# Side-chain recognition between a minibinder and a cathepsin L1-like protein

The target, a eumetazoan cathepsin L1-like protein or one domain of it: MSLVGLGLASNLGSLGYEPGTDLNDCYYQEEYSVASDTGFVDIPSGNENALKEAVATIGPISVTIDASKSSFASYKSGVYYEPTCGNAIQNLTHGVLVVGYGTEKGRDFWLVKNSWGKMWGDQGYIKMSRNKSNQCGIATKASFPLV

The starting design, a 73-residue minibinder: MSLTEKAAREVRKLRGSLKRRFGVDLPVDVYEEGGHPRLRPNILTDDEEIAIKVLKIVLLTVRRVMEENRRAQ

Computed backbone of the complex, before any changes:
């Protein structure tokens, strides 16, 4: 259980700070969209390196995943690995937010914020396998809003 | 003016500004989906490292210009 030093911004000595995971509560205020001007920028589909760049550069990225397997619902901790989930558009069932990425015990992961409350998962989060062939479609339909 | 026309106009302004300043077109396509403009990078290269660097520039540029345009209105 060590969030310290896990891909939070510090583990790859870059030019200064990598602001990958101190993610803002202000983001939710922009969800009060009363104007129809909001658009989106799509991330190249299925490309996990592109998703990584988008998360590092933009911040939180909206994605849709195949969350249909019971292992997702019962997730508690560690890096979630579910090779039977689908990664095509028709398999995607659930929208979530990718807020970071990292590596834990040699396993690359995406840090994902779920919307099922803090009692689910690891305080409302799940670490999902990264660089495992776009597992569960994590990079299939990724975007961020123009605000 | 429709949302798609509005988004296309903003992309044309972006492309013009980049062309004037740097001599390149911004590799982004504009779509309308669900009543909202969608911008999709269309970076075509065989070199993955170059593609990711270009993607970073595209993402930052689109976000910055759209933010500037919104604040100016």
């Amino acid at each position: 259980m060590s969030l310290v030093g896990l891909g939070l911004a510090s583990n790859l000595g870059s030019l200064g700070y990598e602001p990958g995971t101190d993610l803002n509560d202000c983001y939710y205020q922009e969800e009060y969209s009363v104007a129809s001007d909001t658009g989106f920028v799509d991330i190249p589909s299925g490309n996990e390196n592109a998703l990584k760049e988008a998360v590092a550069t933009i911040g939180p990225i909206s994605v849709t995943i195949d969350a249909s397997k019971s292992s997702f619902a019962s997730y508690k901790s560690g890096v979630y690995y579910e090779p039977t989930c689908g990664n095509a558009i028709q398999n995607l069932t659930h929208g979530v937010l990718v807020v970071g990425y990292g590596t834990e015990k040699g396993r690359d992961f995406w840090l994902v914020k779920n919307s099922w409350g803090k009692m689910w998962g690891d305080q409302g989060y799940i670490k999902m396998s990264r660089n495992k062939s776009n597992q569960c479609g994590i990079a299939t339909k990724a975007s961020f809003p123009l605000v | 003016m429709s949302l798609t026309e509005k988004a296309a106009r903003e992309v044309r302004k972006l492309r013009g500004s980049l062309k004037r300043r740097f001599g390149v077109d911004l590799p982004v396509d504009v779509y309308e989906e669900g009543g909202h403009p969608r911008l999709r990078p269309n970076i075509l290269t065989d070199d993955e490292e170059i593609a990711i660097k270009v993607l970073k520039i595209v993402l930052l540029t689109v976000r910055r210009v759209m933010e500037e345009n919104r604040r100016a209105q």

The site on the target includes a strand at F40 to D42, a helix bearing E53, A54, T57 and I58, and the chain's end, from F144 to V147. The binder's second strand pairs with the target strand, and its second helix lies across the other two regions. All structures and binding effects here are model predictions, not experimental findings.

Each variant is made from the best design so far, called the template, and its substitutions are carried forward only if it improves on that design.

## 1. L3A, V62S, R70E

Binder L3 rests on target S36, V62 grazes target V41 and L146, and R70 packs against target V147 and hydrogen-bonds to its backbone. The predicted verdict on these substitutions is much poorer binding. No reliable pose emerges. Lost nonpolar surface may contribute, as may an acid near the target's terminus.

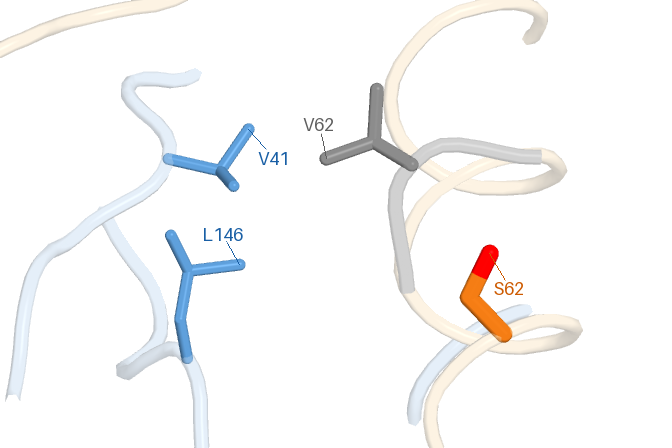
V62S overlaid on the template's pose near target V41 and L146, with the old side chain gray, the new one orange and target residues blue. The close-ups each come from a single predicted structure, whose polar contacts are dashed; some don't hold up in repeat predictions, and the text doesn't count them.

## 2. K6Y, I52Y, L59F

Binder K6 forms a salt bridge with target D37. I52 lies against target N49, A50 and E53, and L59 against target A54, I58 and F144. When all three become aromatic, predicted affinity falls sharply. The model cannot place the binder with confidence, perhaps because rings crowd spaces suited to aliphatic chains.

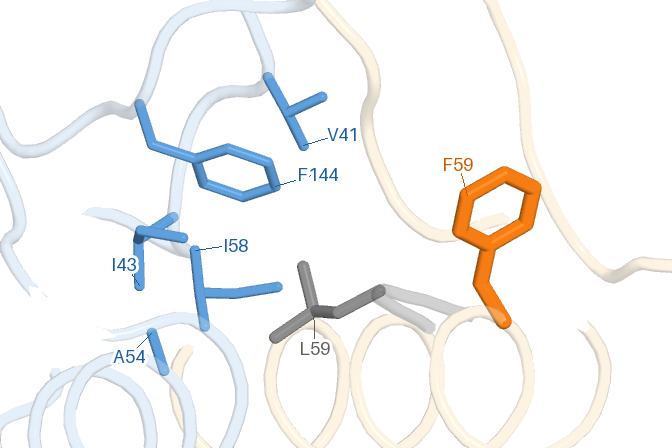
L59F overlaid on the template's pose among target V41, I43, A54, I58 and F144.

## 3. D29Y, R38H, I50T

Binder R38 lies on target F40 and pairs with target D42, while D29 and I50 make no lasting contact. With these substitutions, the binder is expected to grip far less well. Its pose is uncertain. Histidine, shorter and mostly neutral, probably cannot sustain the salt bridge, though the other changes could disturb the fold.

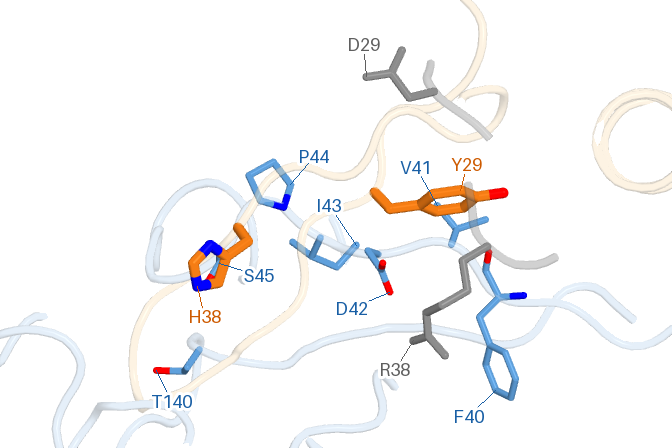
R38H and D29Y overlaid on the template's pose near target F40 to S45.

## 4. H36S, R63T, R70M

Binder H36 touches target F40, while R63 and R70 pack against target I58 and V147, respectively, and hydrogen-bond to their backbones. Given these substitutions, modelled binding drops steeply. No dependable pose is found. Neither threonine nor methionine offers arginine's long reach to a backbone carbonyl, which may be part of the cause.

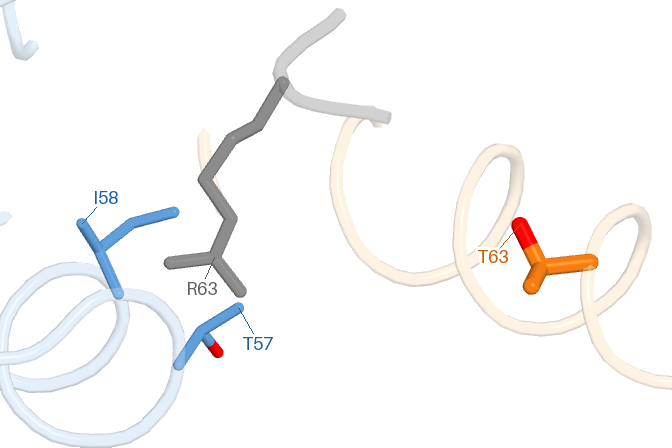
R63T overlaid on the template's pose beside target T57 and I58.

## 5. R38L, M66W, R70K

Binder R38 engages target F40 and D42, M66 rests on target L146, and R70 holds target V147. This variant is predicted to bind more weakly than the template.

The pose shifts. Binder W66 packs against target L146 and V147 and hydrogen-bonds to the L146 backbone, and binder E33 gains a salt bridge to target K141. However, binder L38 keeps only packing, K70 disengages, and K6 loses target D37. The losses seem to outweigh the gains.

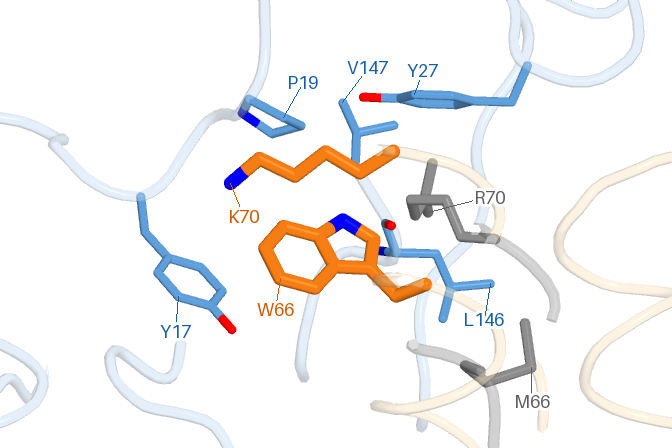
M66W and R70K near target L146 and V147, with the old binder overlaid on the new pose.

## 6. R9E, L55I, V62I

Binder R9 has no steady partner, L55 sits on target P44 and A50, and V62 only brushes target V41 and L146. The predicted verdict is greatly improved binding, and this variant becomes the template.

Binder E9 stays clear of the target, I55 meets target P44 and E53, and I62 packs against target V41 and F144. Binder L3 and T4 settle onto the target's tail, while the K6 salt bridge and R63's packing on target I58 disappear. The extra carbon at 62 plausibly fills a hydrophobic gap, but no substitution can be credited alone.

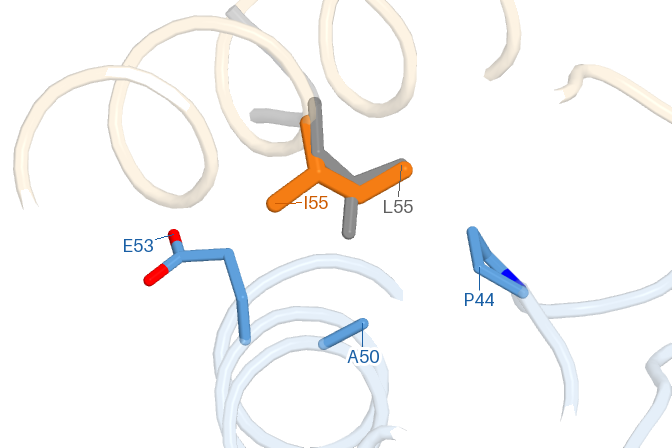
L55I beside target P44, A50 and E53.

## 7. E33N, E48K, R63H

Binder E33 lies near the like-charged target D42, E48 hydrogen-bonds to target N49, and R63 now packs on target T57 and bonds to its backbone. These substitutions lower predicted affinity greatly. The pose is unresolved. Any relief of repulsion may be outweighed by disturbing the hydrogen bonds.

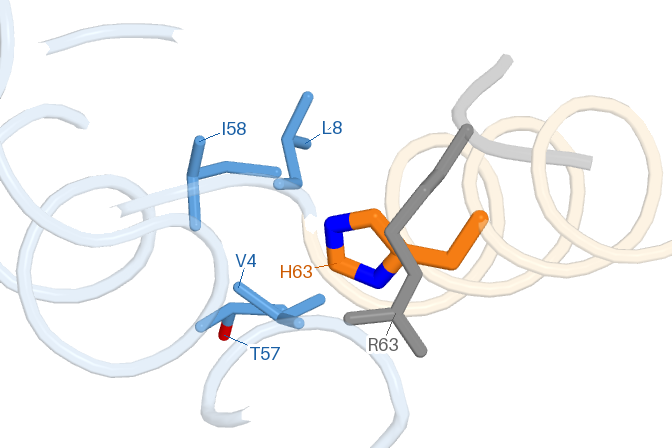
R63H with target V4, L8, T57 and I58.

## 8. Q73W

Q73, the binder's last residue, makes no persistent contact. With tryptophan there, the predicted grip is much worse. W73 finds no steady partner either, so the contacts do not explain the loss.

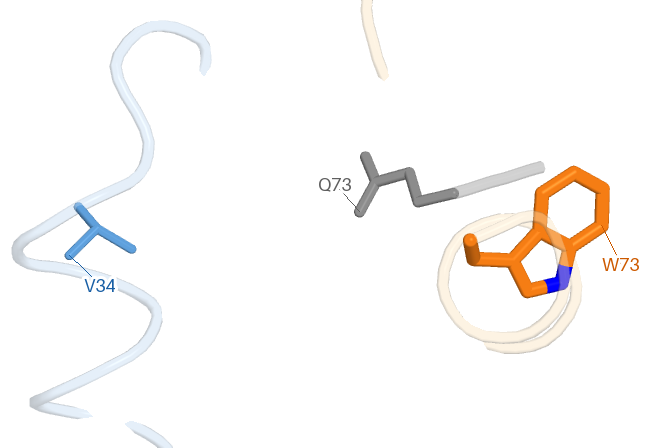
Q73W with target V34.

## 9. L3S

Binder L3 now packs against target L146 and V147. Given L3S, computed binding drops sharply. No trustworthy pose remains, suggesting that a small polar side chain cannot replace leucine against this hydrophobic tail.

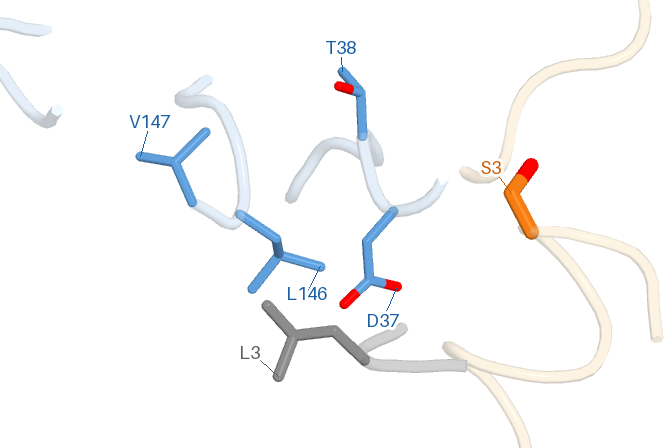
L3S overlaid on the template's pose near target D37, T38, L146 and V147.

## 10. K56Q

Binder K56 lies along target E53. The glutamine variant is predicted to bind far more weakly than the template. Its placement is uncertain. Glutamine is shorter and neutral, so it probably forfeits both packing and attraction to the nearby acid.

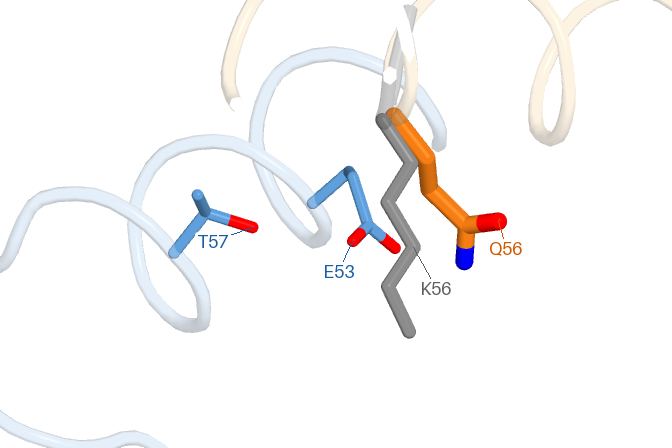
K56Q overlaid on the template's pose beside target E53 and T57.

## 11. R63S

Binder R63 rests on target T57 and hydrogen-bonds to its backbone. The model's verdict on R63S is much poorer binding. Serine only skims target T57 and I58. Binder L39 gains target L146, but I55 loses target E53. Arginine's reach appears to matter, consistent with the earlier variants that shorten this side chain.

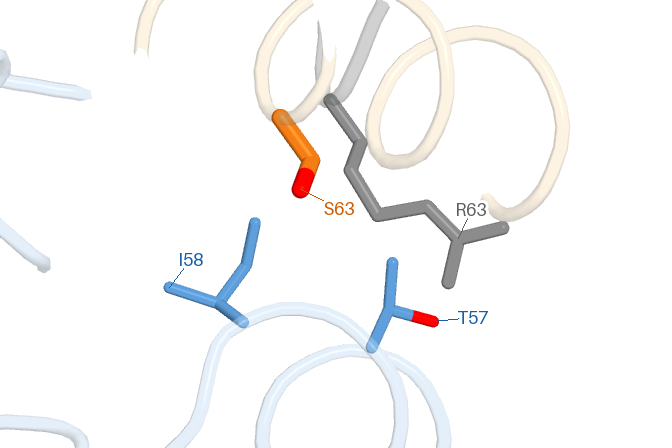
R63S beside target T57 and I58.

## 12. L39R

Binder L39 makes backbone hydrogen bonds with target F40 and D42 and packs against target V41. With L39R, expected affinity falls steeply. The model finds no convincing pose. Arginine has the same backbone groups, so the likely problem is a long, charged side chain in a nonpolar seam.

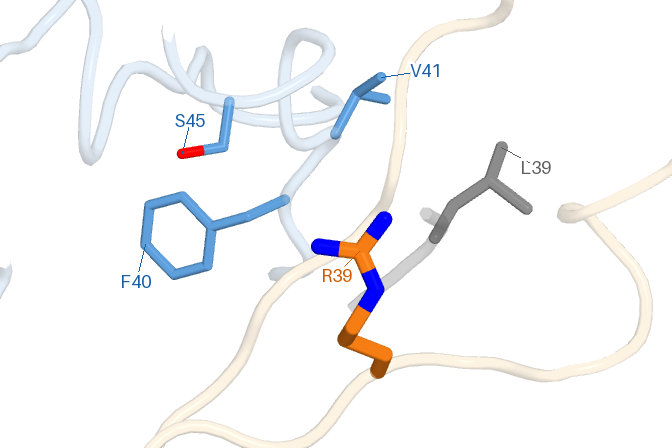
L39R overlaid on the template's pose near target F40, V41 and S45.

## 13. Y31A

Binder Y31, on the first strand, just reaches target D42. With Y31A, the binder is predicted to grip far less well. No secure pose is found. So light a contact hardly explains this; the ring may also support the binder's own sheet.

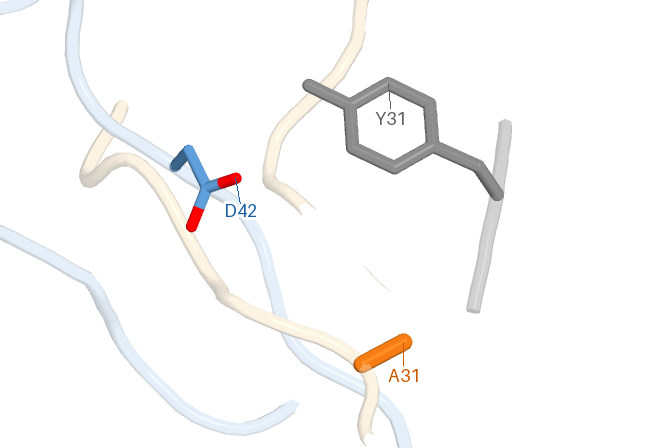
Y31A overlaid on the template's pose beside target D42.

## 14. E33W

Binder E33 carries its negative charge close to target D42. Given E33W, predicted binding drops greatly. The pose is unreliable despite removal of the like charge. Tryptophan may be too bulky, or the glutamate may help position neighboring binder arginines.

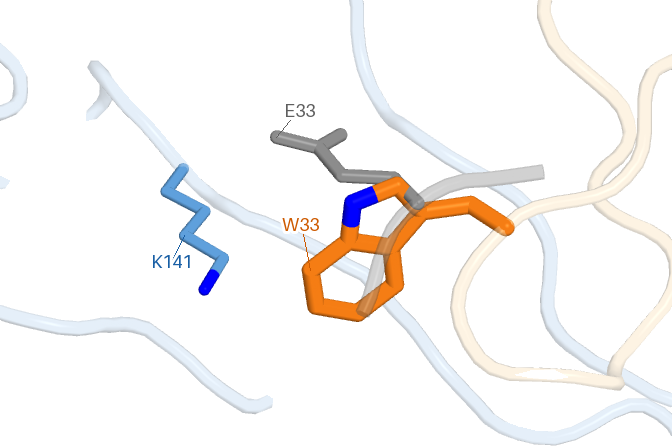
E33W near target K141.

## 15. L59Q

Binder L59 nestles among target E53, A54, T57, I58 and F144. This variant is expected to bind far more weakly than the template. It has no well-defined pose, probably because burying an amide in this largely nonpolar pocket costs hydrogen bonds to water.

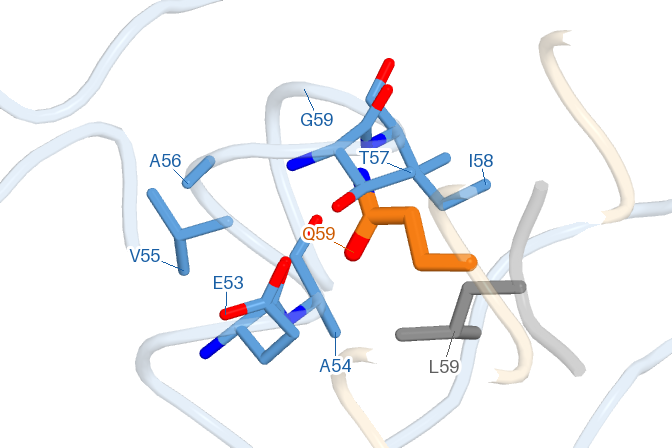
L59Q overlaid on the template's pose against target E53 to G59.

## 16. L3M, I62L, R63V

Binder L3 covers target L146 and V147, I62 meets target V41 and F144, and R63 holds target T57. The computed verdict is much poorer binding. The binder adopts another pose, with L62 on target L97 and neither M3 nor V63 engaged. Losing arginine could suffice, so the milder substitutions cannot be judged separately.

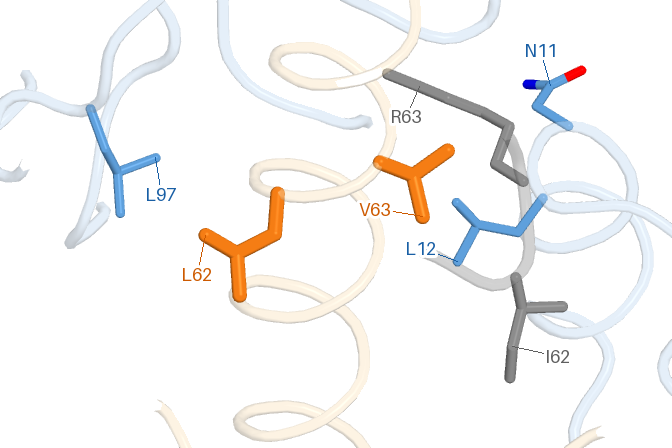
I62L and R63V with target N11, L12 and L97, the old binder overlaid on the new pose.

## 17. R38E, E48S, I62V

Binder R38 packs on target F40, pairs with D42 and hydrogen-bonds to S143, although the like-charged target K141 is close. Binder E48 bonds to target N49, and I62 touches target V41 and F144. Under these substitutions, predicted affinity falls sharply. In a different pose, binder E38 and S48 lack partners and V62 grazes target L97. Repulsion between binder E38 and target D42 may help dislodge the strand.

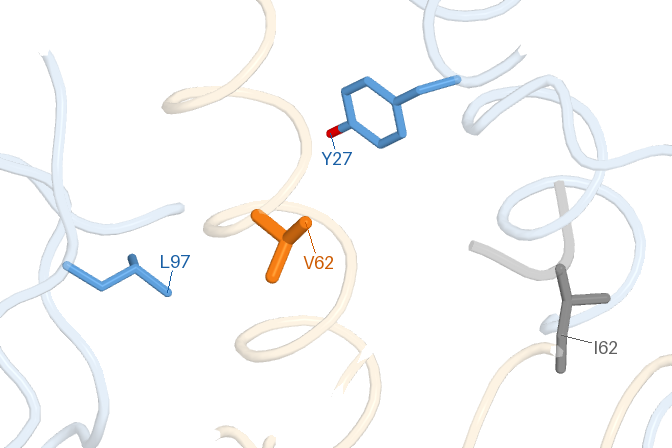
I62V with target Y27 and L97, the old binder overlaid on the new pose.

## 18. E33N, I62W, M66I

Binder E33 neighbors target D42, I62 packs on target V41 and F144, and M66 on target F144 and L146. With these substitutions, the modelled grip is far worse. No clear pose results. Tryptophan may overfill the space at 62, and isoleucine may lack methionine's reach at 66.

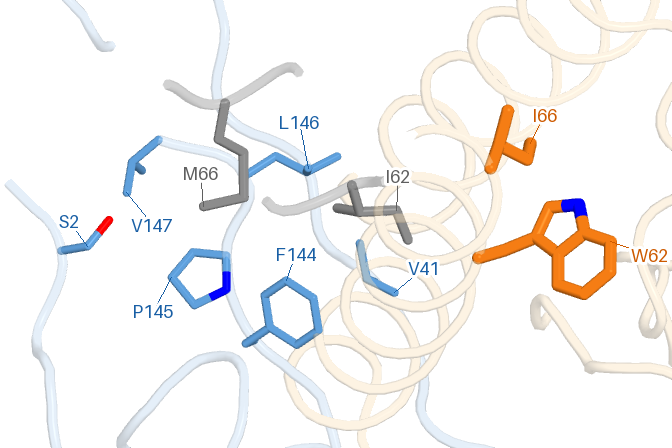
I62W and M66I overlaid on the template's pose near target V41 and F144 to V147.

## 19. R12Y

Binder R12, in the first helix, has no steady contact with the target. Given R12Y, predicted binding rises, and the substitution is kept. Y12 also stays clear of the target, but binder K56 gains a salt bridge to target E53. Any benefit is presumably indirect, and the contacts do not reveal how it arises.

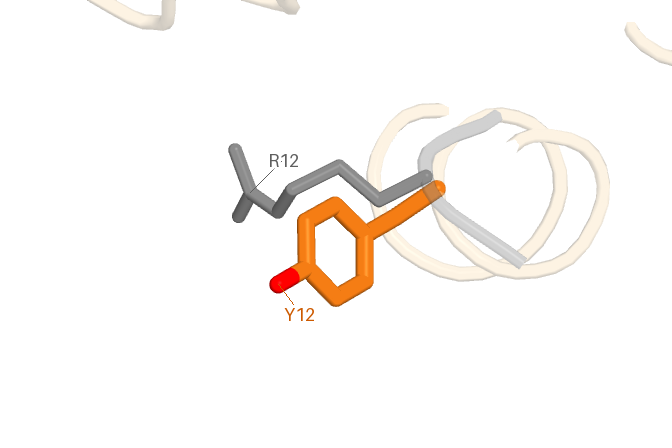
R12Y, with no target residue close enough to be drawn.

## The final design and what the target favors

Variant 19 is the best overall. It carries R9E, R12Y, L55I and I62 in place of V62, has a confidently modelled interface, and is predicted to bind far better than the starting design.

Its sequence: MSLTEKAAEEVYKLRGSLKRRFGVDLPVDVYEEGGHPRLRPNILTDDEEIAIKVIKIVLLTIRRVMEENRRAQ

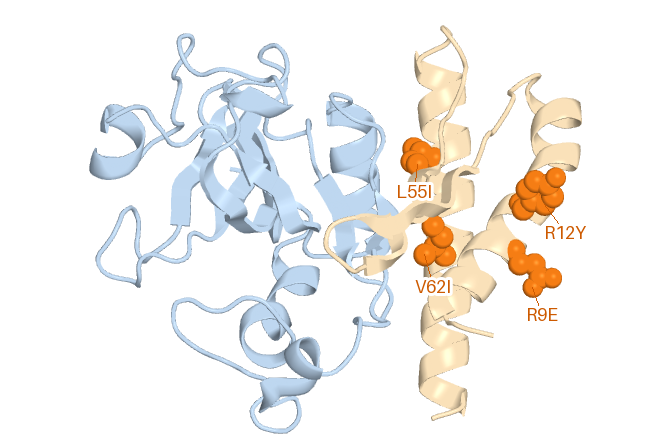
The final complex, with the target pale blue, the binder pale orange and side chains that differ from the start as orange spheres.

The predictions favor a paired strand flanked by hydrophobic packing. Binder P37 and L39 hydrogen-bond to the target backbone, while R38, R40 and Y31 meet target D42. Single substitutions support leucine at binder 39 against target V41, at 59 against the target helix and F144, and at 3 against target L146 and V147. Isoleucines at binder 55 and 62 and methionine at 66 extend this surface, though their evidence comes only from combined changes.

At the margins, the predictions favor long, basic side chains: binder K56 beside target E53, R63 at the target T57 backbone and, less certainly, R70 at target V147. They argue against polar residues in the hydrophobic seam, shortening these basic residues, trimming binder Y31, placing tryptophan at 33 or 73 and, more tentatively, putting aromatic rings at 59 or 62.